Engineer: The target is a MOSC domain-containing protein from Intrasporangiaceae, possibly just one domain of it: MTTRVTQIHTYPVKGQPGTDLDECVVEAEGMAGDRRKKAALHLVAKSDAATTRANLVVDISADALRSFIGARLRVGDIVVGITGSARNCPGVYAEVVTSGEVHLGDVVAPVEKRTDSPIRA
The starting antibody Fv is: VH: EVQLQQSGAEVVRSGASVKLSCTASGFSFTGFFIHWVKQRPEKGLEWIGWINYQGETYYVPKFQGKATMTADTSSNTAYLQLSSLTSEDTAVYYCNAQTFNSYDPKDYWGQGTLVTVSA VL: DIVMTQSQKFMSTSVGDRVSITCKASQNVANFVAWYQQKPGQSPKLMIYSASNRYTGVPDRFTGSGSGTDFTLTISNMQSEDLADYFCQQSYTMPYTFGAGTKLELK

The predicted pose of the binder on its target:
């Protein structure tokens, strides 16, 4: 099954409701329009989305998401490095390795896997 | 000034344990992975694993049970404990702080700690 | 585990030479290769990351190239301070692994 981005959110002001987006520019410091925090991005499993103020919701289990700590994930055209579990809430924090745009439905995969490379020599 | 200061050289008996420390100054461990690297002259550099700011770890399989990594974020210090020491554990041990960030990557090394295991 | 092979254990060179050190990965590691310099009694020092990017403070005579499985560190106009051990490392997948090193020596 292919893992995809199911929700995209920014939180411009601490303590205020976030913004739901269909797409967002991701810069070196995080998502455009998001307030600056120590972690550039916060990702959560879909099962935790309703209880968490995360930037990206991905369609995998919480355990699978945590298994990527220390690894790089491709999210559409961007690449992120998963740095550790979020403090006092679900999900993981990430830093931006490659900037670009993220869209609803973008494929999420470990860097060594490519969705458009079906044939090996 | 950014610095990783490691604890001093250790001479320890075979079968004992030792705990090495690595203290950061001039930066916070938040956002870093602290790697531990073993070096013996004939064996080159061997990566032991990493620990992050949450205490989450990865160990190379050969070091599982041998090495235990911990971190204390309040003191900005990472630790490497080596147990059941043998002559194969005689080496210099480095801590290495790295970020994943490709726009302003950071790579800081401690000065290394020599551990000598005696009979 | 991915094996990083540096086939040249020693290289004799002279000041001013162009030196190329090679590193071969046992499988595709994309561009997630670093090059480290180590002098006697010192910790390793990052020179090149992501196969071809110079780390801060590294002279532009150091050039990294390659992707996939074959990587090269080239030192143009070699200087006496460049005499050291050089290690490649892959960080494509855990466990991260180092090459055995290549030691540059004066001829």
């Amino acid at each position: 099954m292919t893992t995809r981005v199911t929700q995209i959110h920014t939180y411009p002001v601490k303590g205020q409701p976030g913004t739901d987006l269909d797409e967002c520019v991701v810069e070196a410091e995080g998502m455009a329009g998001d307030r600056r925090k120590k972690a550039a991005l916060h990702l959560v499993a879909k099962s935790d989305a309703a209880t968490t103020r995360a930037n990206l919701v991905v369609d995998i289990s919480a355990d699978a998401l945590r298994s990527f700590i220390g690894a790089r994930l491709r999210v559409g055209d961007i690449v992120v490095g998963i740095t550790g579990s979020a403090r006092n809430c679900p999900g993981v924090y990430a830093e931006v390795v490659t900037s670009g745009e993220v869209h609803l439905g973008d494929v999420v995969a470990p860097v060594e896997k490519r969705t458009d490379s079906p044939i090996r020599a | 000034e950014v610095q990783l200061q490691q604890s001093g050289a250790e001479v320890v008996r075979s079968g004992a344990s030792v705990k090495l420390s690595c203290t950061a100054s001039g930066f916070s461990f938040t956002g870093f992975f602290i790697h531990w690297v073993k070096q013996r002259p004939e064996k080159g550099l061997e990566w032991i694993g990493w620990i992050n700011y949450q205490g989450e770890t990865y160990y190379v399989p050969k070091f599982q049970g041998k090495a235990t990594m911990t971190a204390d974020t309040s003191s900005n210090t990472a630790y490497l404990q080596l147990s059941s020491l043998t002559s194969e554990d005689t080496a210099v041990y480095y801590c290495n702080a790295q970020t994943f960030n490709s726009y302003d990557p950071k790579d800081y090394w401690g000065q290394g700690t020599l551990v000598t295991v005696s009979a | 585990d991915i094996v990083m092979t540096q086939s040249q254990k020693f290289m004799s060179t002279s000041v001013g030479d162009r030196v190329s050190i090679t590193c071969k990965a046992s499988q595709n590691v994309a561009n997630f290769v670093a090059w480290y310099q180590q002098k006697p009694g010192q910790s390793p020092k990052l020179m090149i990351y992501s196969a071809s990017n110079r780390y801060t403070g590294v002279p532009d005579r150091f050039t990294g190239s390659g992707s996939g499985t074959d990587f090269t560190l080239t030192i143009s106009n070699m200087q006496s301070e460049d005499l050291a051990d050089y290690f490649c490392q892959q960080s494509y997948t855990m466990p991260y692994t180092f090459g055995a090193g290549t030691k540059l020596e004066l001829k």

Analyst: All structures and effects on binding here are computed, so they are presumably reasonable guesses rather than measurements.

Engineer: Numbering each chain sequentially, does HC G31->N/Y53->Q reduce the binder's affinity for the target?

Analyst: No, predicted affinity increases. HC G31 had no steady contact, while asparagine in this CDR-H1 position hydrogen-bonds to the backbone of target K38. HC Q53 gives up the tyrosine's packing on target G84 and its bond to the S85 backbone, but HC F100 gains packing on target R72 and T83. The gains apparently outweigh the loss, though neither substitution can take sole credit. This becomes the baseline.

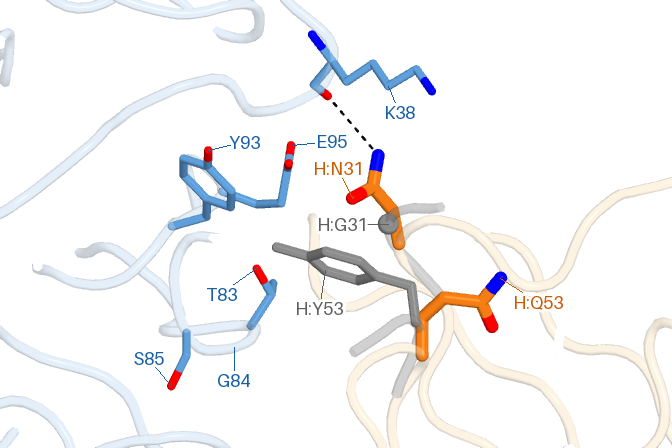
HC G31->N/Y53->Q near target K38, G84 and S85, with old side chains gray, new ones orange and target residues blue. Each close-up shows one of several predicted models, with close polar atoms joined by dashes; only those that persist from model to model count as bonds in the text.

Engineer: Can I order HC E56->D with LC T93->D without worrying about losing binding?

Analyst: No, predicted binding drops sharply. The shorter HC D56 still hydrogen-bonds to target S85, and LC D93 trades packing on target E112 and a bond to the K113 backbone for a salt bridge with K113. However, HC Q54 loses its bond to the S85 backbone, and HC F100 leaves target T83. Shortening the acid may unsettle CDR-H2, but the contacts hardly explain so large a drop.

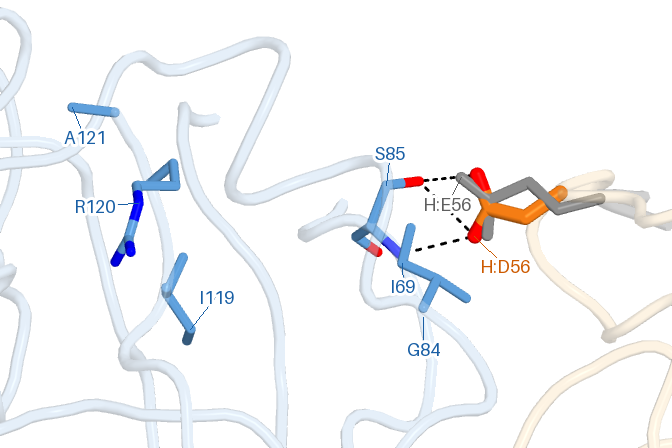
HC E56->D beside target I69, G84 and S85.

Engineer: Is binding enhanced by the LC T93->S/M94->R variant?

Analyst: No, it is predicted to be diminished. In CDR-L3, serine lacks the threonine's methyl group and loses its hold on target E112 and K113. LC R94 leaves target G70 to hydrogen-bond to the I69 backbone and lie against T115. Meanwhile, HC Y103 loses its hydrogen bonds to target S99, which may add to the cost.

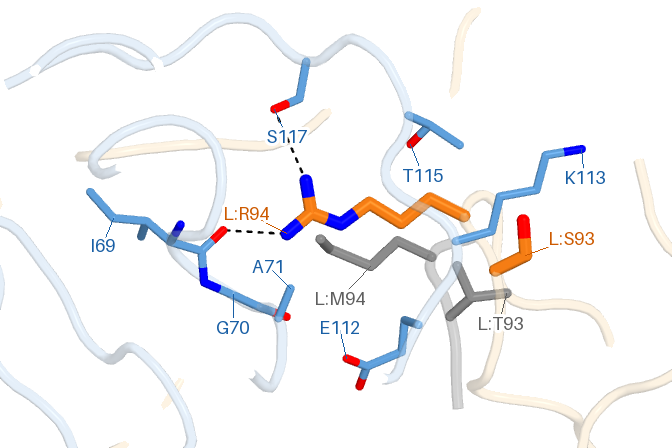
LC T93->S/M94->R among target I69, G70, E112, K113 and T115.

Engineer: Judge HC Y59->R with LC F32->A: does binding drop?

Analyst: Yes, it drops steeply in the prediction, and the pose shifts. HC Y59 rested against target R120, whereas arginine, which shares that residue's charge, finds no steady partner. LC F32 in CDR-L1 covered target R72 and V111, and alanine is too short to reach either. Losing either ring could be responsible.

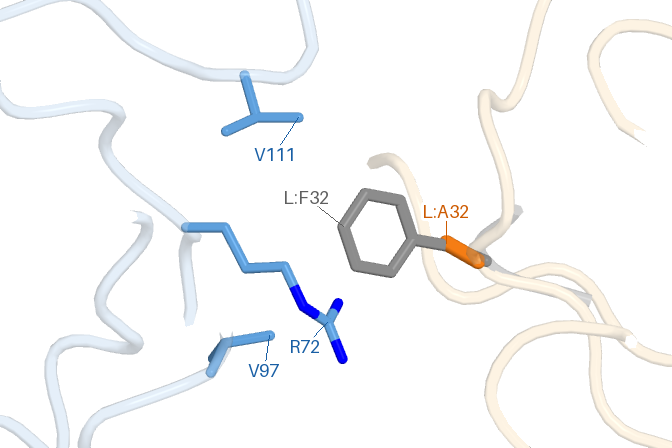
LC F32->A facing target R72 and V111.

Engineer: Is binding better after LC F32->Y/Y92->Q, or not?

Analyst: Not better; it is predicted to be worse. LC Y32 packs on target R72 and V111 as phenylalanine did. LC Q92 keeps the bond to the V111 backbone and the contact with E112, but no longer packs on V111. That valine may prefer an aromatic neighbour, although the added hydroxyl at LC 32 could also matter.

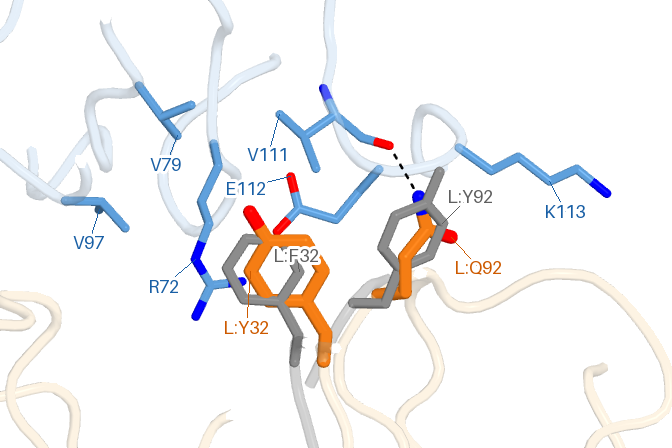
LC F32->Y/Y92->Q around target R72, V111 and E112.

Engineer: Does HC F33->L/D104->F reduce affinity?

Analyst: No, computed affinity rises. HC L33 only grazes target G70 and T83, where the ring had packed. In CDR-H3, however, HC D104 had no steady contact, and phenylalanine there lies against target A28 and E29. HC N101 also gains a bond to the A28 backbone, and HC F100 reaches target V97. Replacing an acid near E29 with a packing surface plausibly helps, though it is never tested alone. Both substitutions join the baseline.

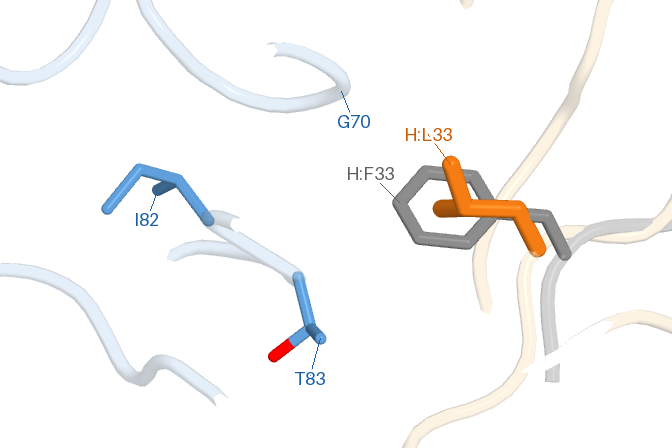
HC F33->L next to target G70 and T83.

Engineer: Can I order HC T30->S with LC Y96->F without losing binding?

Analyst: No, binding likely falls a long way. HC T30 packed on target K38, which the smaller serine only brushes. LC Y96 had just a faint contact with target G70, and without its hydroxyl even that goes. HC F100 and Y103 also lose target V97 and T98 respectively, so these small deletions may loosen the wider fit.

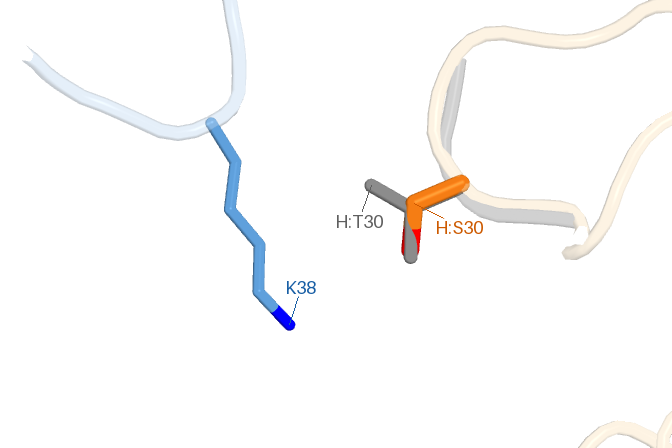
HC T30->S beside target K38.

Engineer: Is binding enhanced by HC N31->T/L33->I?

Analyst: No, it is greatly diminished in the prediction. HC T31 packs on target K38 but lacks the asparagine's backbone bond. HC I33 packs on target T83, yet HC T30 slips off K38 and HC F100 off target V97. Both new side chains branch close to the backbone, which may suit this part of CDR-H1 poorly.

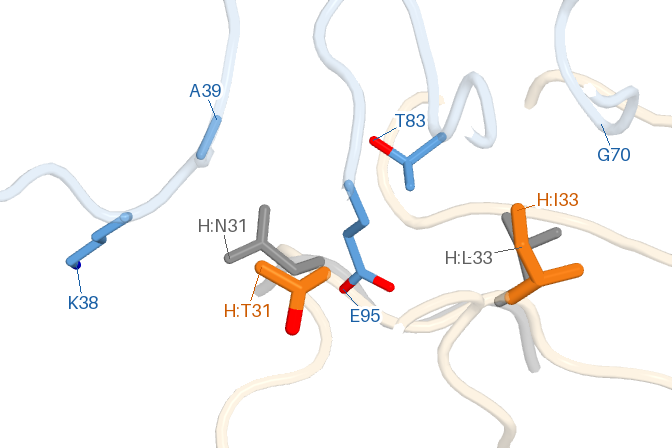
HC N31->T/L33->I near target K38, G70 and T83.

Engineer: Judge HC F100->I with LC Y96->N: does binding drop?

Analyst: Yes, the predicted drop is large, and the antibody cannot be placed with confidence. HC F100 spread over target G70, R72, G81, T83 and V97, while LC Y96 only skimmed G70. Glycines leave a strand surface open to a flat ring, which isoleucine probably cannot imitate. Without a reliable pose, that remains an inference.

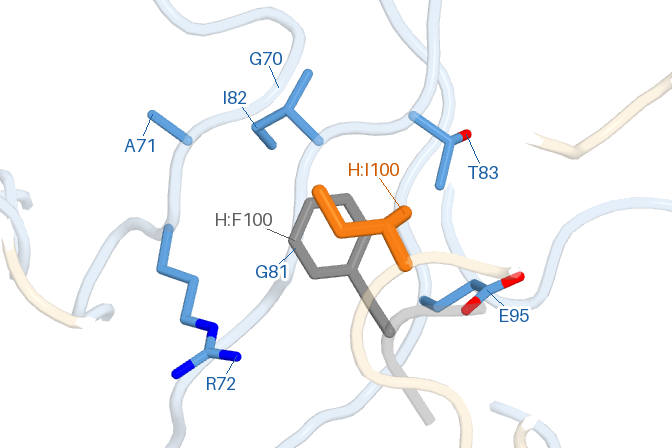
HC F100->I with target G70, R72, G81 and T83.

Engineer: Is binding better after HC N101->Y/S102->G, or not?

Analyst: It is predicted to be far worse, again with no trustworthy pose. HC N101 and S102 hydrogen-bonded to the backbones of target A28 and V97 respectively. Small polar side chains suit such close approaches. Tyrosine may be too bulky, while glycine removes a hydroxyl and may make CDR-H3 floppier.

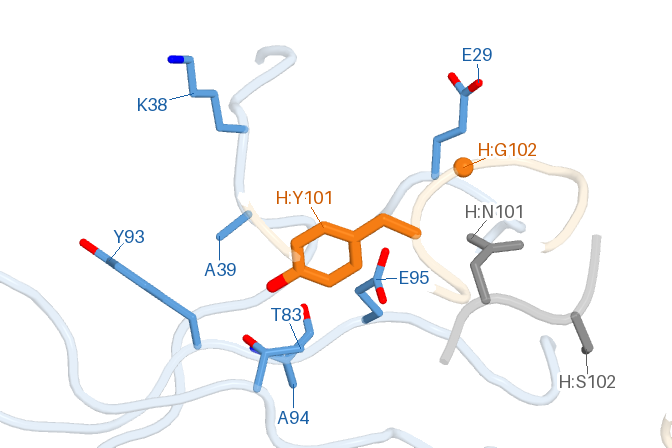
HC N101->Y/S102->G laid onto the baseline's pose, near target E29, K38 and E95.

Engineer: Does LC F32->L/T93->S reduce affinity?

Analyst: Yes, predicted affinity decreases substantially. LC L32 touches target E112 instead of R72 and V111. LC S93 packs on target K113, where threonine had grazed E112, and several HC contacts disappear. As with alanine, LC 32 without a ring fails to cover R72, though the serine also featured in an earlier decline.

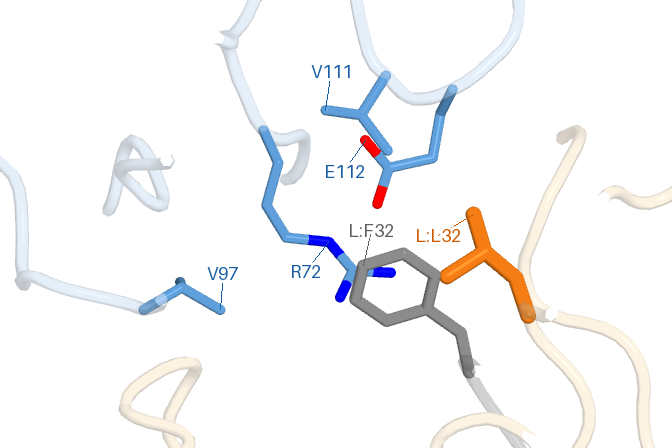
LC F32->L among target R72, V111 and E112.

Engineer: Can I order HC L33->R with LC S91->G without losing binding?

Analyst: No, binding is expected to fall heavily, and no dependable pose emerges. LC S91 held target R72 through both its backbone and its side chain, and glycine has no hydroxyl to offer. HC R33 puts a long, charged group where leucine sat lightly against target G70 and T83. Either change might disrupt the fit.

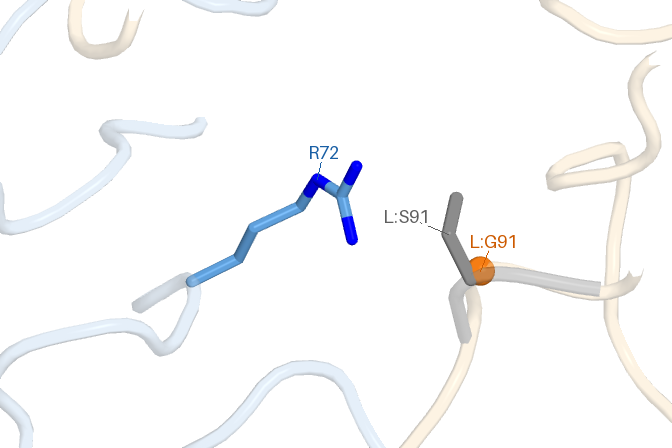
LC S91->G laid onto the baseline's pose, beside target R72.

Engineer: Is binding enhanced by LC A30->E/M94->R?

Analyst: Yes, it is predicted to be enhanced. LC A30 had no steady contact, while glutamate forms a salt bridge with target R74. LC M94 only brushed target G70 and A71, whereas arginine packs and pairs with E112, despite the like charge of R114 nearby. Complementary charges probably help. The same arginine made different contacts in an earlier, weaker variant, so its value may depend on its neighbours. This is now the baseline.

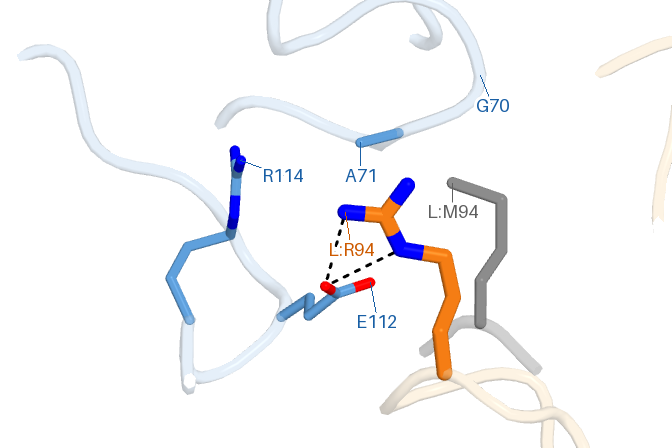
LC M94->R near target G70, A71, E112 and R114.

Engineer: Judge HC N31->T/T99->V: does binding drop?

Analyst: Yes, computed binding drops. Threonine at HC 31 again misses the bond to the target K38 backbone, this time resting on E95. HC V99 loses the threonine's faint contact with E95, and the HC F100 backbone stops bonding to that residue. Both lost hydrogen bonds plausibly contribute.

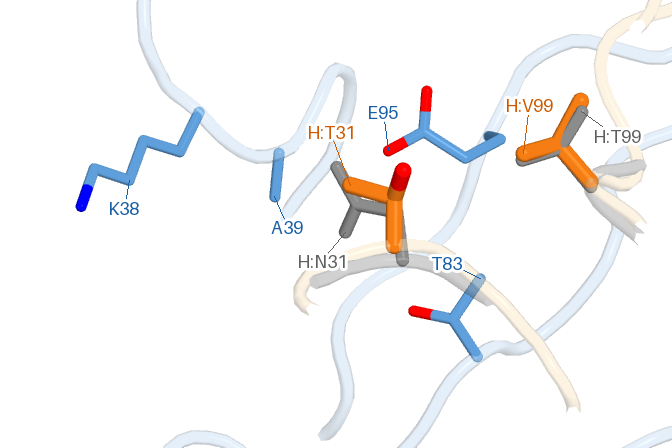
HC N31->T/T99->V near target K38 and E95.

Engineer: Is binding better after HC N31->A with LC Y92->D, or not?

Analyst: No, it is predicted to be much worse. HC A31 has no polar side chain for the target K38 backbone, and HC T30 loses K38 too. LC D92 gains a salt bridge and a backbone bond with target K113, but abandons V111, as glutamine's packing did. The new charge pair apparently cannot make up for these losses.

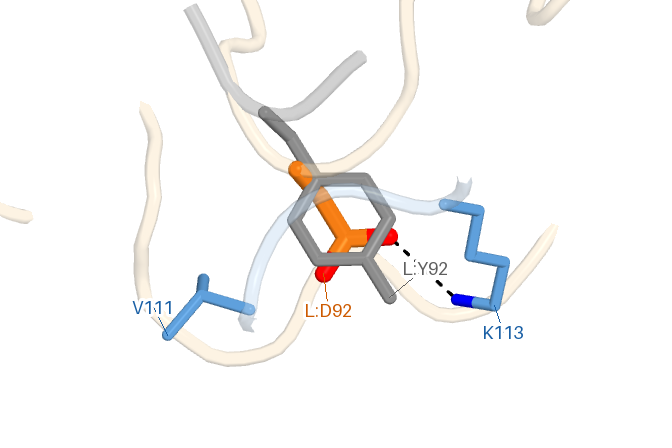
LC Y92->D between target V111 and K113.

Engineer: Which design is best overall, and what does this target want?

Analyst: The best carries HC G31->N/F33->L/Y53->Q/D104->F and LC A30->E/M94->R. It is predicted to bind far better than the start, with a confidently modelled interface: VH: EVQLQQSGAEVVRSGASVKLSCTASGFSFTNFLIHWVKQRPEKGLEWIGWINQQGETYYVPKFQGKATMTADTSSNTAYLQLSSLTSEDTAVYYCNAQTFNSYFPKDYWGQGTLVTVSA VL: DIVMTQSQKFMSTSVGDRVSITCKASQNVENFVAWYQQKPGQSPKLMIYSASNRYTGVPDRFTGSGSGTDFTLTISNMQSEDLADYFCQQSYTRPYTFGAGTKLELK

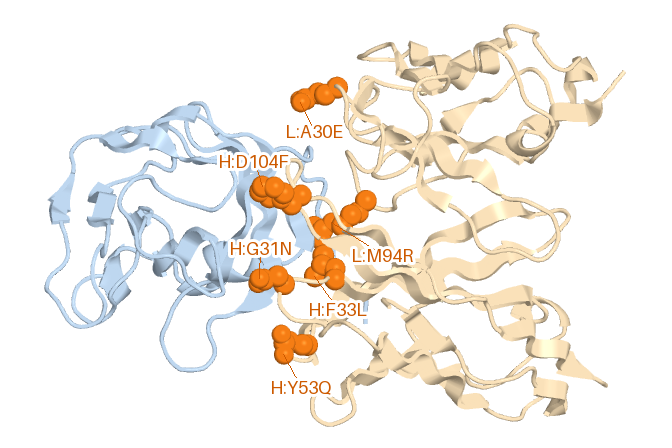
The final complex, with the target pale blue, the binder pale orange and side chains that differ from the start as orange spheres.

Analyst: Substitutions came in pairs, so preferences at single positions are inferred. The predictions favor aromatic rings at HC 100 across the target strands from G70 to V97, at LC 32 on target R72 and V111, and at LC 92 on V111. HC Y103 and F104 extend the packing to target A28, E29 and S99, while HC W50, never varied, covers target I69 and G70.

Around those rings, they favor polar side chains that reach the target's backbone: HC N31 to K38, N52 to T83, Q54 and E56 to S85, N101 to A28 and S102 to V97. LC S91 holds target R72, and LC E30 and R94 supply opposite charges for target R74 and E112.

They disfavor removing the rings at HC 100, LC 32 or LC 92, replacing HC N31, trimming small contact residues to glycine or serine, and giving up packing for a salt bridge to target K113.